Design review: a 64-residue minibinder against a TorF family putative porin

The target is a TorF family putative porin from Gammaproteobacteria, and the sequence shown may be only one of its domains.

Target sequence: MNRLTALSVTAALISPFSVQAVELTPDLNLAIGIGAVSDYRSLGVSQTQGDPAIQLDTVLSHSSGAFLGLWSSSFDFGKSYKAYREDGYYAGYAHSFNDDINVSASIGRYEYPNQASFDTNEIYVVANIYKFRVGYIYDFDVKDTPNLESTFIGYNFNLPLESNLYAKYGHTDYNFDLVSGSGDTRQTYNDWEVTITKTLFGVDWNLTFVDTDLSDAECAWISGADDICSASIIVGAKRYF

Starting binder sequence: KKLSPEDAFSAFLSLVMKGSSTFYDSNGNEVDLKDYYGDDADDDDLFLKLFFSLAFYFFNKFKR

In silico complex, binder last:
């Protein structure tokens, strides 16, 4: 029997520090972002069946480091599910120790209209240490689904032309058996991505290579589709107002 | 003047990794993007042209 589990981790921008924002008061900033990607991948797995997504995020940040965020993305996890949108809300704290080291932690909830079985609570902790980024993701309270843990490490390279290259490697534990085509099982998988980003004309342009080590059988085991976990190249654009 | 998808990708990498308008095409020849887009094309123009070329290639590949 296949286990079908949506992977709802949003790696969307949670940083209150570096985006175009409106200063509402000396202590409050509001950032509103609208974006599009050719494929919405979360922990390497497509949340849109390899199809494009439109995404909205909004972050209200306080000078204390406290922040609140809203997220929405189009969503498609296949014909067996009625989910068509992912809506999230989260709250957290961010703190800069110095120019080179900052941390943030948040808790949030991601909801899927018409498919409440995918609804998820998430703890997300991220540290930026010089050019390294290290993260921890804990998903819980998903109906009939074990809690999920994921960690990642990434590195930022400054490129010419004020561009950035970000390389990321992630390890995820579903805490249930994934079954391969040979009948072998594991509970974990890895994903990796490389993203080149440049800001031009107020728009963040992104080109991403993404892949996982999930076999087609394991991919179908977790999602019901065998073609949403394999290597892809993603183009994206995002603008903050 | 359109580059092949393979050449556009090589040109994009050269531009963003080296800051260079020159790249090696699929035949191993050194080519200057300014020969395609004009000597007065600045780096931002080259970036966007290559970015959109790659975007259209990947959309067409997956939407056919």
């Amino acid at each position: 029997m296949n286990r079908l589990t949506a992977l709802s981790v949003t790696a969307a921008l949670i940083s209150p520090f570096s985006v175009q924002a409106v200063e509402l008061t000396p202590d409050l900033n509001l950032a509103i972002g609208i974006g599009a990607v050719s494929d919405y991948r979360s922990l390497g797995v497509s949340q849109t069946q390899g199809d494009p997504a439109i995404q909205l995020d909004t972050v209200l940040s306080h000078s204390s480091g406290a922040f609140l965020g809203l997220w929405s993305s189009s969503f498609d996890f296949g014909k067996s599910y009625k989910a068509y949108r992912e809506d999230g809300y989260y709250a957290g704290y961010a703190h800069s120790f110095n120019d080179d080291i900052n941390v943030s932690a948040s808790i949030g909830r991601y909801e899927y209209p018409n498919q409440a079985s995918f609804d998820t609570n998430e703890i997300y902790v991220v540290a930026n240490i010089y050019k390294f980024r290290v993260g921890y993701i804990y998903d819980f309270d998903v109906k009939d689904t074990p809690n999920l843990e994921s960690t990642f490490i990434g590195y930022n390279f400054n490129l010419p032309l004020e561009s950035n290259l970000y390389a990321k490697y992630g390890h995820t534990d579903y805490n249930f058996d994934l079954v391969s085509g040979s009948g072998d099982t594991r509970q974990t998988y890895n994903d990796w991505e490389v993203t080149i980003t440049k800001t031009l004309f107020g728009v963040d342009w992104n080109l991403t290579f993404v892949d996982t080590d999930l076999s087609d059988a394991e991919c179908a085991w977790i999602s019901g589709a065998d073609d949403i976990c394999s290597a892809s190249i993603i183009v994206g654009a995002k603008r903050y107002f | 003047k359109k580059l092949s998808p393979e050449d556009a990708f090589s040109a994009f990498l050269s531009l963003v990794m080296k800051g260079s308008s020159t790249f090696y095409d699929s035949n191993g020849n050194e080519v200057d993007l300014k020969d395609y887009y004009g000597d007065d094309a600045d780096d931002d123009d080259l970036f966007l042209k290559l970015f959109f070329s790659l975007a259209f290639y990947f959309f067409n590949k997956f939407k056919r």

Every structure and every effect described here was computed by a structural model, not measured; the effects are likely but unverified.

The first candidate carried a single change, F52M, on the binder's third helix. In the starting design, Phe52 packed against the target's Trp205, a strand residue. The change is predicted to stabilize the complex, so F52M was carried forward and this candidate became the incumbent. Met52 kept the contact with Trp205. Elsewhere, the binder's Phe9 now packed on target Leu207 and Ile233, and its Phe58 reached target Val235, while binder Phe47 let go of target Leu200. Methionine is also nonpolar, which probably explains why the contact survived the swap; the added contacts nearby may account for the gain.

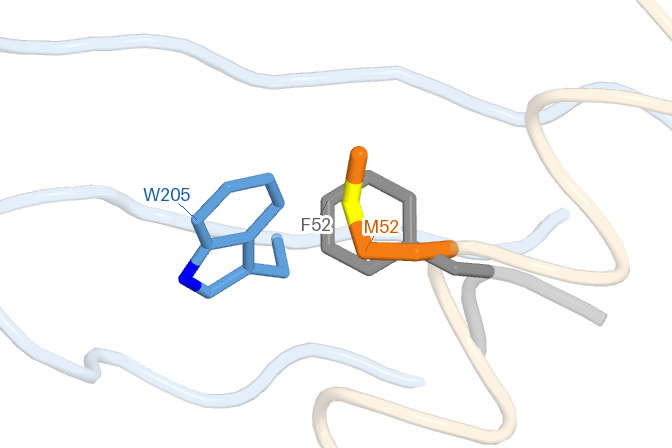
Close-up of F52M, with the old side chain in gray, the new one in orange and target residue Trp205 in blue. Throughout, dashed lines are the polar contacts of just the one model drawn; the text goes by what most predictions agree on, which may be fewer bonds.

The next candidate combined two changes on the same helix, D44N and L48Q. Asp44 formed a salt bridge with the target's Lys198 and packed on its Leu200; Leu48 lay against target Phe201 and Trp205. The pair ranked far lower than the incumbent and was dropped. Asn44 still touched Leu200 but no longer had the salt bridge, and Gln48 kept Phe201 but lost Trp205. Losing a negative charge opposite a lysine and putting a polar group among nonpolar neighbors are both plausible causes. Because the changes came together, their shares cannot be separated.

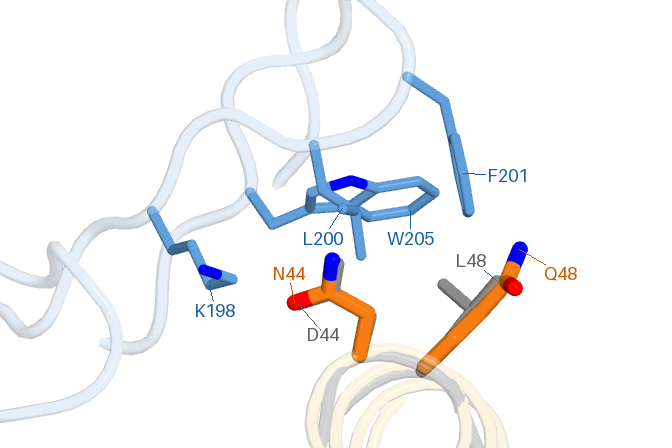
Close-up of D44N and L48Q, with target residues Lys198, Leu200, Phe201 and Trp205.

Two changes were again made at once: M17I on the first helix and S53Q on the third. Met17 packed on target Leu159 and Leu165, whereas Ser53 had no lasting contact with the target. This candidate is predicted to bind more tightly than the incumbent, and both changes were kept. Ile17 only grazed Leu159 and Pro160, and Gln53 still made no steady contact with the target. The contacts therefore do not explain the improvement, and nothing shows which change was responsible.

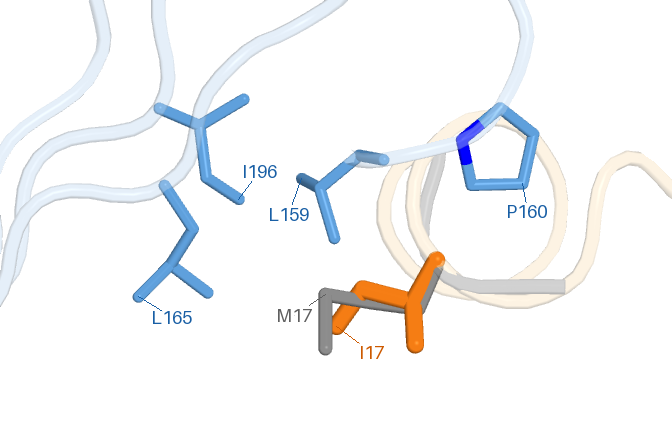
Close-up of M17I, with target residues Leu159, Pro160, Leu165 and Ile196.

F51T came next. Phe51, on the third helix, packed against the target's Trp205 and Asn206. The change is predicted to destabilize the complex severely, and the incumbent stood. The model could no longer place the binder on the target with confidence, so there are no new contacts to interpret. Threonine is much smaller than phenylalanine and has no aromatic ring, so the likely cause is the loss of a large nonpolar surface beside Trp205.

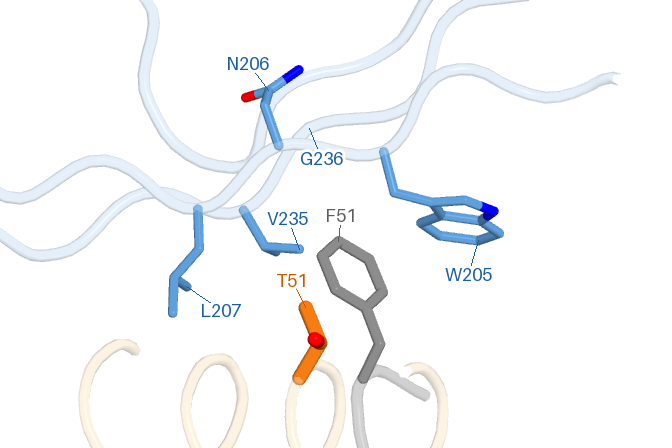
Close-up of F51T, with target residues Trp205, Asn206, Leu207, Val235 and Gly236.

F59L altered a residue near the end of the third helix. There Phe59 touched five target residues: Ala36, Val37, Ser38, Pro52 and Val235. The candidate ranked level with the incumbent and was not adopted. Leu59 held on to Ser38 and Val235 only, while binder Phe9 lost target Leu207 and binder Phe58 lost target Val235. Leucine is smaller but still nonpolar, which may be why the predicted cost was negligible here despite the lost contacts.

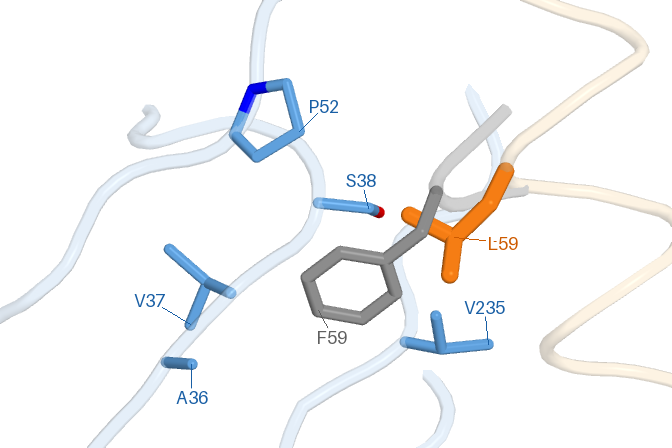
Close-up of F59L, with target residues Ala36, Val37, Ser38, Pro52 and Val235.

G19M placed a long side chain in the loop after the first helix, where Gly19 had just brushed target Pro160 and Leu161. The candidate is predicted to bind much more weakly than the incumbent, which was retained. No trustworthy placement of the binder came out of the model. Glycine has no side chain beyond a hydrogen, so one reasonable inference is that this close spot has no room for methionine's bulk.

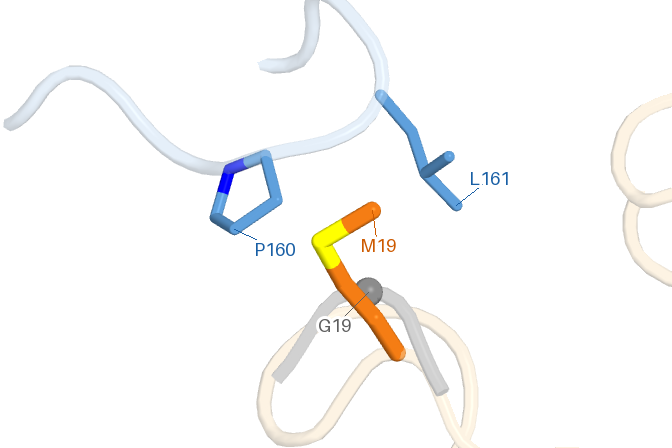
Close-up of G19M, with target residues Pro160 and Leu161.

F9L changed the first helix, where Phe9 packed on the target's Leu207 and Ile233. It ranked higher than the incumbent and was carried forward. Leu9 left both of those residues and settled on target Phe209, and the binder's own Leu13 now reached Phe209 as well. The smaller nonpolar side chain may have suited this patch better by letting two leucines share the target's aromatic ring.

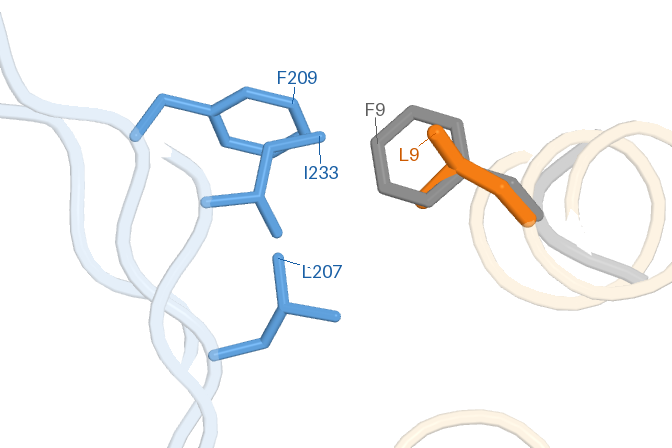
Close-up of F9L, with target residues Leu207, Phe209 and Ile233.

With L48W, the third helix was tested again at the position of Leu48, which lay against target Leu200, Phe201 and Trp205. No real difference from the incumbent is predicted, so leucine stayed. Trp48 kept Phe201 and Trp205 but gave up Leu200, while binder Phe51 picked up target Val235. Tryptophan is bulkier but still largely nonpolar, which fits a patch that appears to accept either side chain.

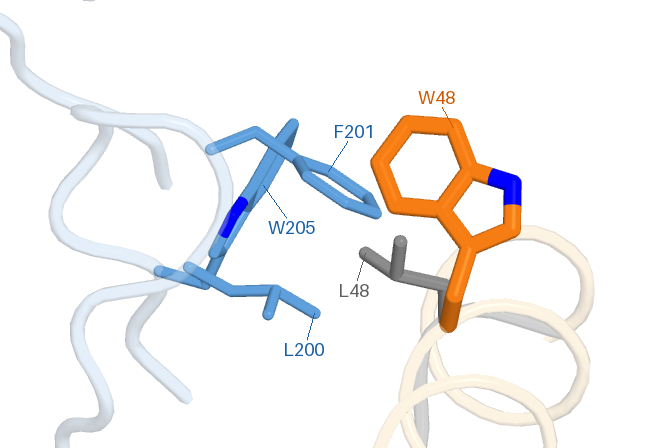
Close-up of L48W, with target residues Leu200, Phe201 and Trp205.

F62K exchanged an aromatic residue for a charged one in the binder's C-terminal tail, where Phe62 made only slight contact with target Asp51. The change is predicted to stabilize the complex, and Lys62 joined the incumbent. The new side chain had no steady contact with the target, so no direct interaction accounts for the gain. A possible reason is that a charged residue is more at ease than an exposed phenyl ring at a watery edge.

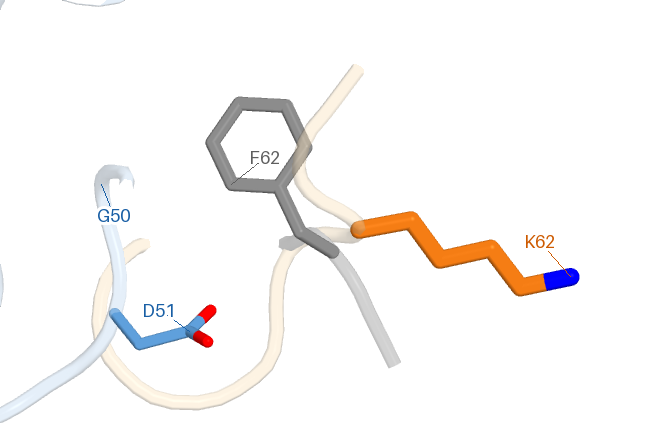
Close-up of F62K, with target residues Gly50 and Asp51.

F51H returned to the position beside target Trp205 and Asn206, which Phe51 still occupied. This candidate came out about even with the incumbent and was set aside. His51 packed on Trp205 and Val235, and its side chain hydrogen-bonded to the target's backbone at Asn206 and Gly236. Binder Phe12 gained target Ile196, but binder Phe59 lost Val235. Histidine, unlike threonine, is aromatic, which may be why it could stand in for phenylalanine.

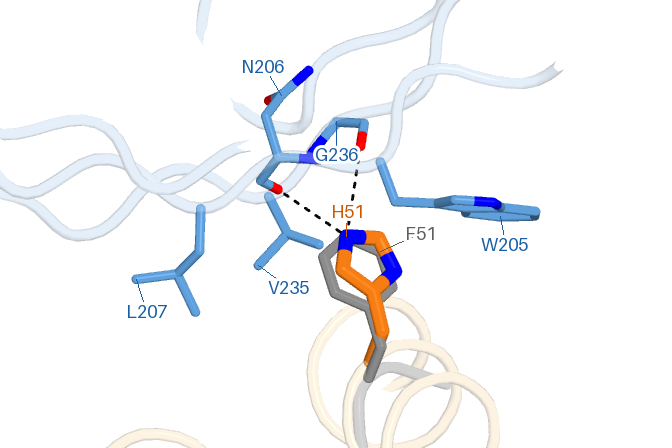
Close-up of F51H, with target residues Trp205, Asn206, Leu207, Val235 and Gly236.

F59I put a branched side chain where Phe59 was touching target Ala36, Val37, Ser38, Pro52 and Val235. It is predicted to bind more weakly than the incumbent, and phenylalanine was kept. Ile59 retained only Val235. Binder Phe51 and Ala55 moved onto that same valine, Phe58 came off it, and binder Lys62 formed a salt bridge with target Asp39. The smaller side chain covered less of the patch, and the new salt bridge apparently did not make up for it.

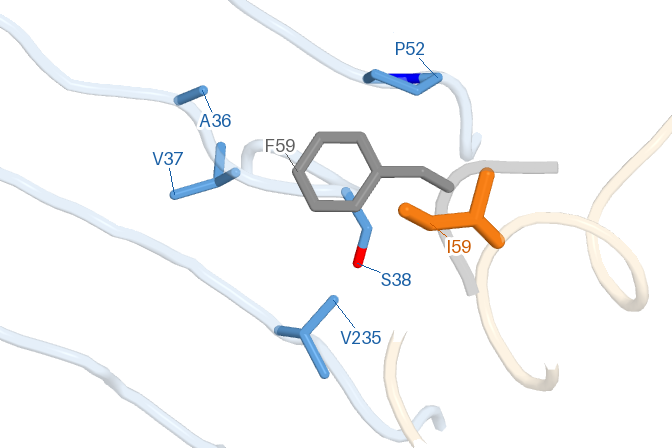
Close-up of F59I, with target residues Ala36, Val37, Ser38, Pro52 and Val235.

F47N replaced a third-helix phenylalanine that packed on the target's Lys198 and Trp205. The candidate ranked far lower, leaving the incumbent in place. Once more the model gave no dependable position for the binder. Asparagine is small and polar, so it probably cannot supply the nonpolar surface that Phe47 offered to Trp205.

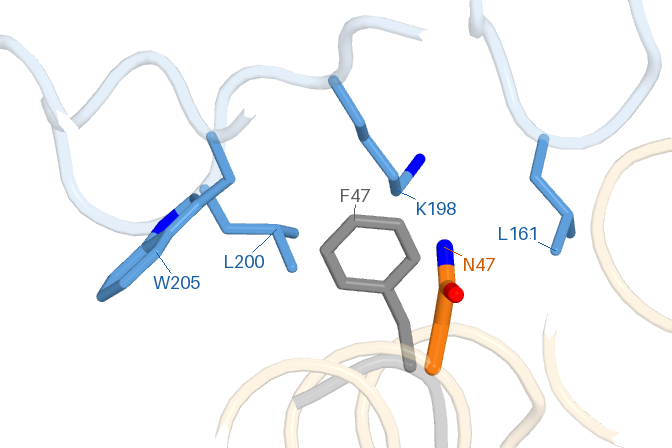
Close-up of F47N, with target residues Leu161, Lys198, Leu200 and Trp205.

F59L was then tried a second time, now with F9L and F62K already in the background. Phe59 still touched target Ala36, Val37, Ser38, Pro52 and Val235. This time the change is predicted to destabilize the complex, and it was not kept. Leu59 held Ser38 and Pro52; binder Phe51 and Ala55 gained Val235, while Phe58 lost it. Leucine's smaller size again left Ala36 and Val37 uncovered, but why the penalty showed only in this background is not clear from the contacts.

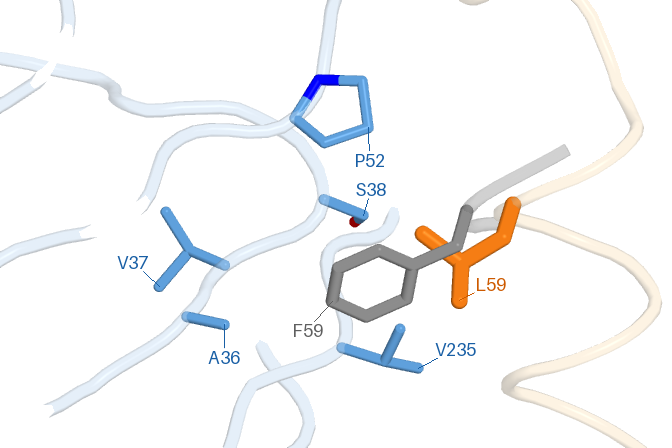
Close-up of F59L in the later background, with target residues Ala36, Val37, Ser38, Pro52 and Val235.

R64T removed the positive charge from the binder's last side chain, where Arg64 lightly touched target Asp227. The candidate ranked about the same as the incumbent, and arginine remained. Thr64 made glancing contact with target Gln49 and Asp51 instead, and binder Phe12 gained Ile196. With such slight contact before and after, this side chain probably contributes little.

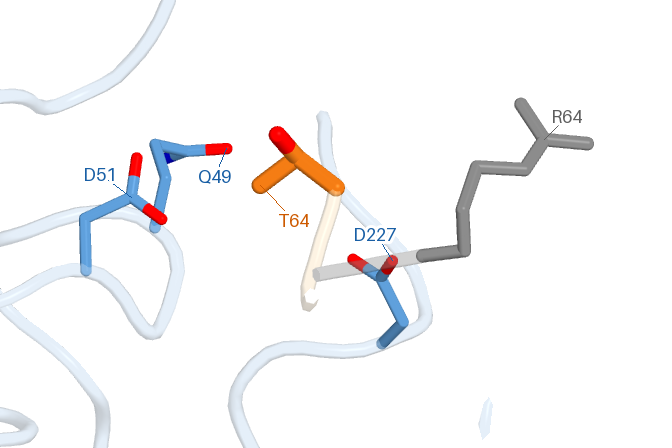
Close-up of R64T, with target residues Gln49, Asp51 and Asp227.

F58Y added a hydroxyl to a third-helix ring that packed on the target's Ile233 and Val235. Predicted binding was essentially unchanged, and the incumbent was not replaced. Tyr58 kept both contacts, binder Phe12 gained Ile196, and the side chain of binder Lys63 hydrogen-bonded to the target's backbone at Ser38 and Gly50. Tyrosine preserves the aromatic ring, which likely explains the tolerance; the extra hydrogen bonds brought no visible advantage.

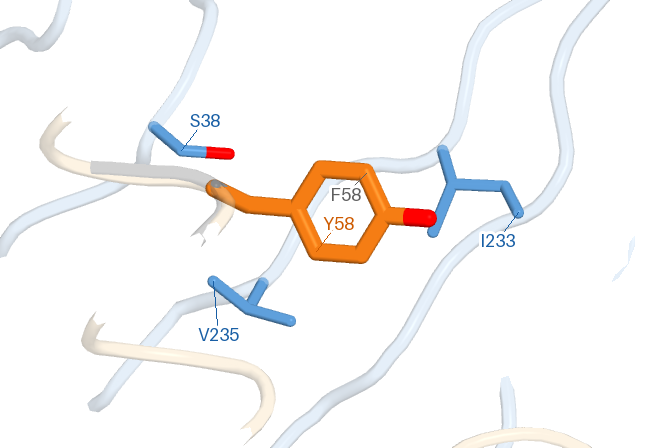
Close-up of F58Y, with target residues Ser38, Ile233 and Val235.

F59Y made the same kind of addition one residue along, at Phe59, with its contacts to target Ala36, Val37, Ser38, Pro52 and Val235. This candidate is predicted to bind far more weakly, and the incumbent held. Tyr59 kept only Pro52. Binder Phe51 and Ala55 gained Val235 and Lys62 paired with target Asp39, but Leu9 lost Phe209, Met52 lost Trp205 and Phe58 lost Val235. The added polar hydroxyl may be poorly suited to this mostly nonpolar patch.

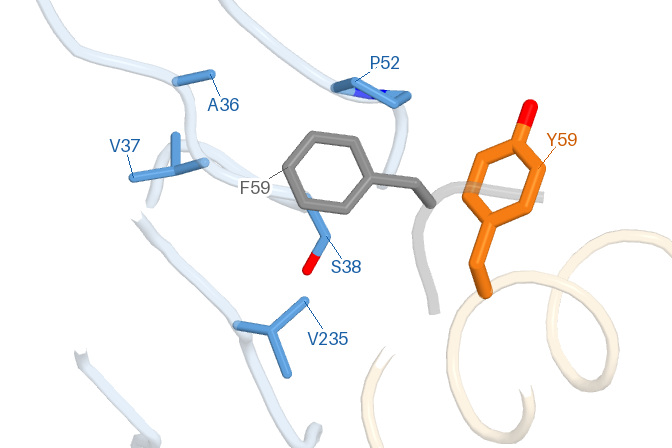
Close-up of F59Y, with target residues Ala36, Val37, Ser38, Pro52 and Val235.

The best design overall was therefore the incumbent carrying F9L, M17I, F52M, S53Q and F62K, and it is predicted to bind far more tightly than the starting design.

Best binder sequence: KKLSPEDALSAFLSLVIKGSSTFYDSNGNEVDLKDYYGDDADDDDLFLKLFMQLAFYFFNKKKR

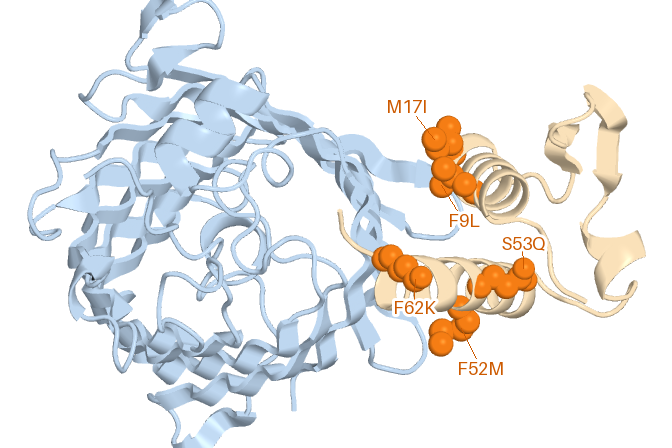
The whole final complex, with the target in pale blue, the binder in pale orange and the side chains that differ from the start as orange spheres.

The predictions favor a binder that covers this target's strand surface with nonpolar side chains from two helices. On the third helix, Phe47 and Phe51 face target Trp205: asparagine at 47 and threonine at 51 were both heavily penalized, while histidine at 51 was tolerated, so an aromatic residue is the safer choice there. Position 52 favors methionine over phenylalanine against the same tryptophan, and position 48 accepts leucine or tryptophan. Asp44 is worth keeping for its salt bridge with target Lys198, though its loss was tested only alongside L48Q, so the importance of the charge and the cost of glutamine at 48 both remain uncertain. Near the helix's end, position 58 takes phenylalanine or tyrosine against Ile233 and Val235. Position 59 is more demanding: phenylalanine spans Ala36 to Val235 best, isoleucine and tyrosine ranked lower, and leucine was neutral in one background and worse in another. On the first helix, leucine at 9 is favored over phenylalanine beside target Phe209. At the edges, the predictions favor glycine at 19 over bulky methionine and lysine at 62 over phenylalanine, while position 64 seems to matter little. Isoleucine at 17 and glutamine at 53 are favored only as a pair. Above all, the predictions advise against small or polar replacements at the central aromatic positions, and against counting on new salt bridges or hydrogen bonds at the rim to repay lost nonpolar contact.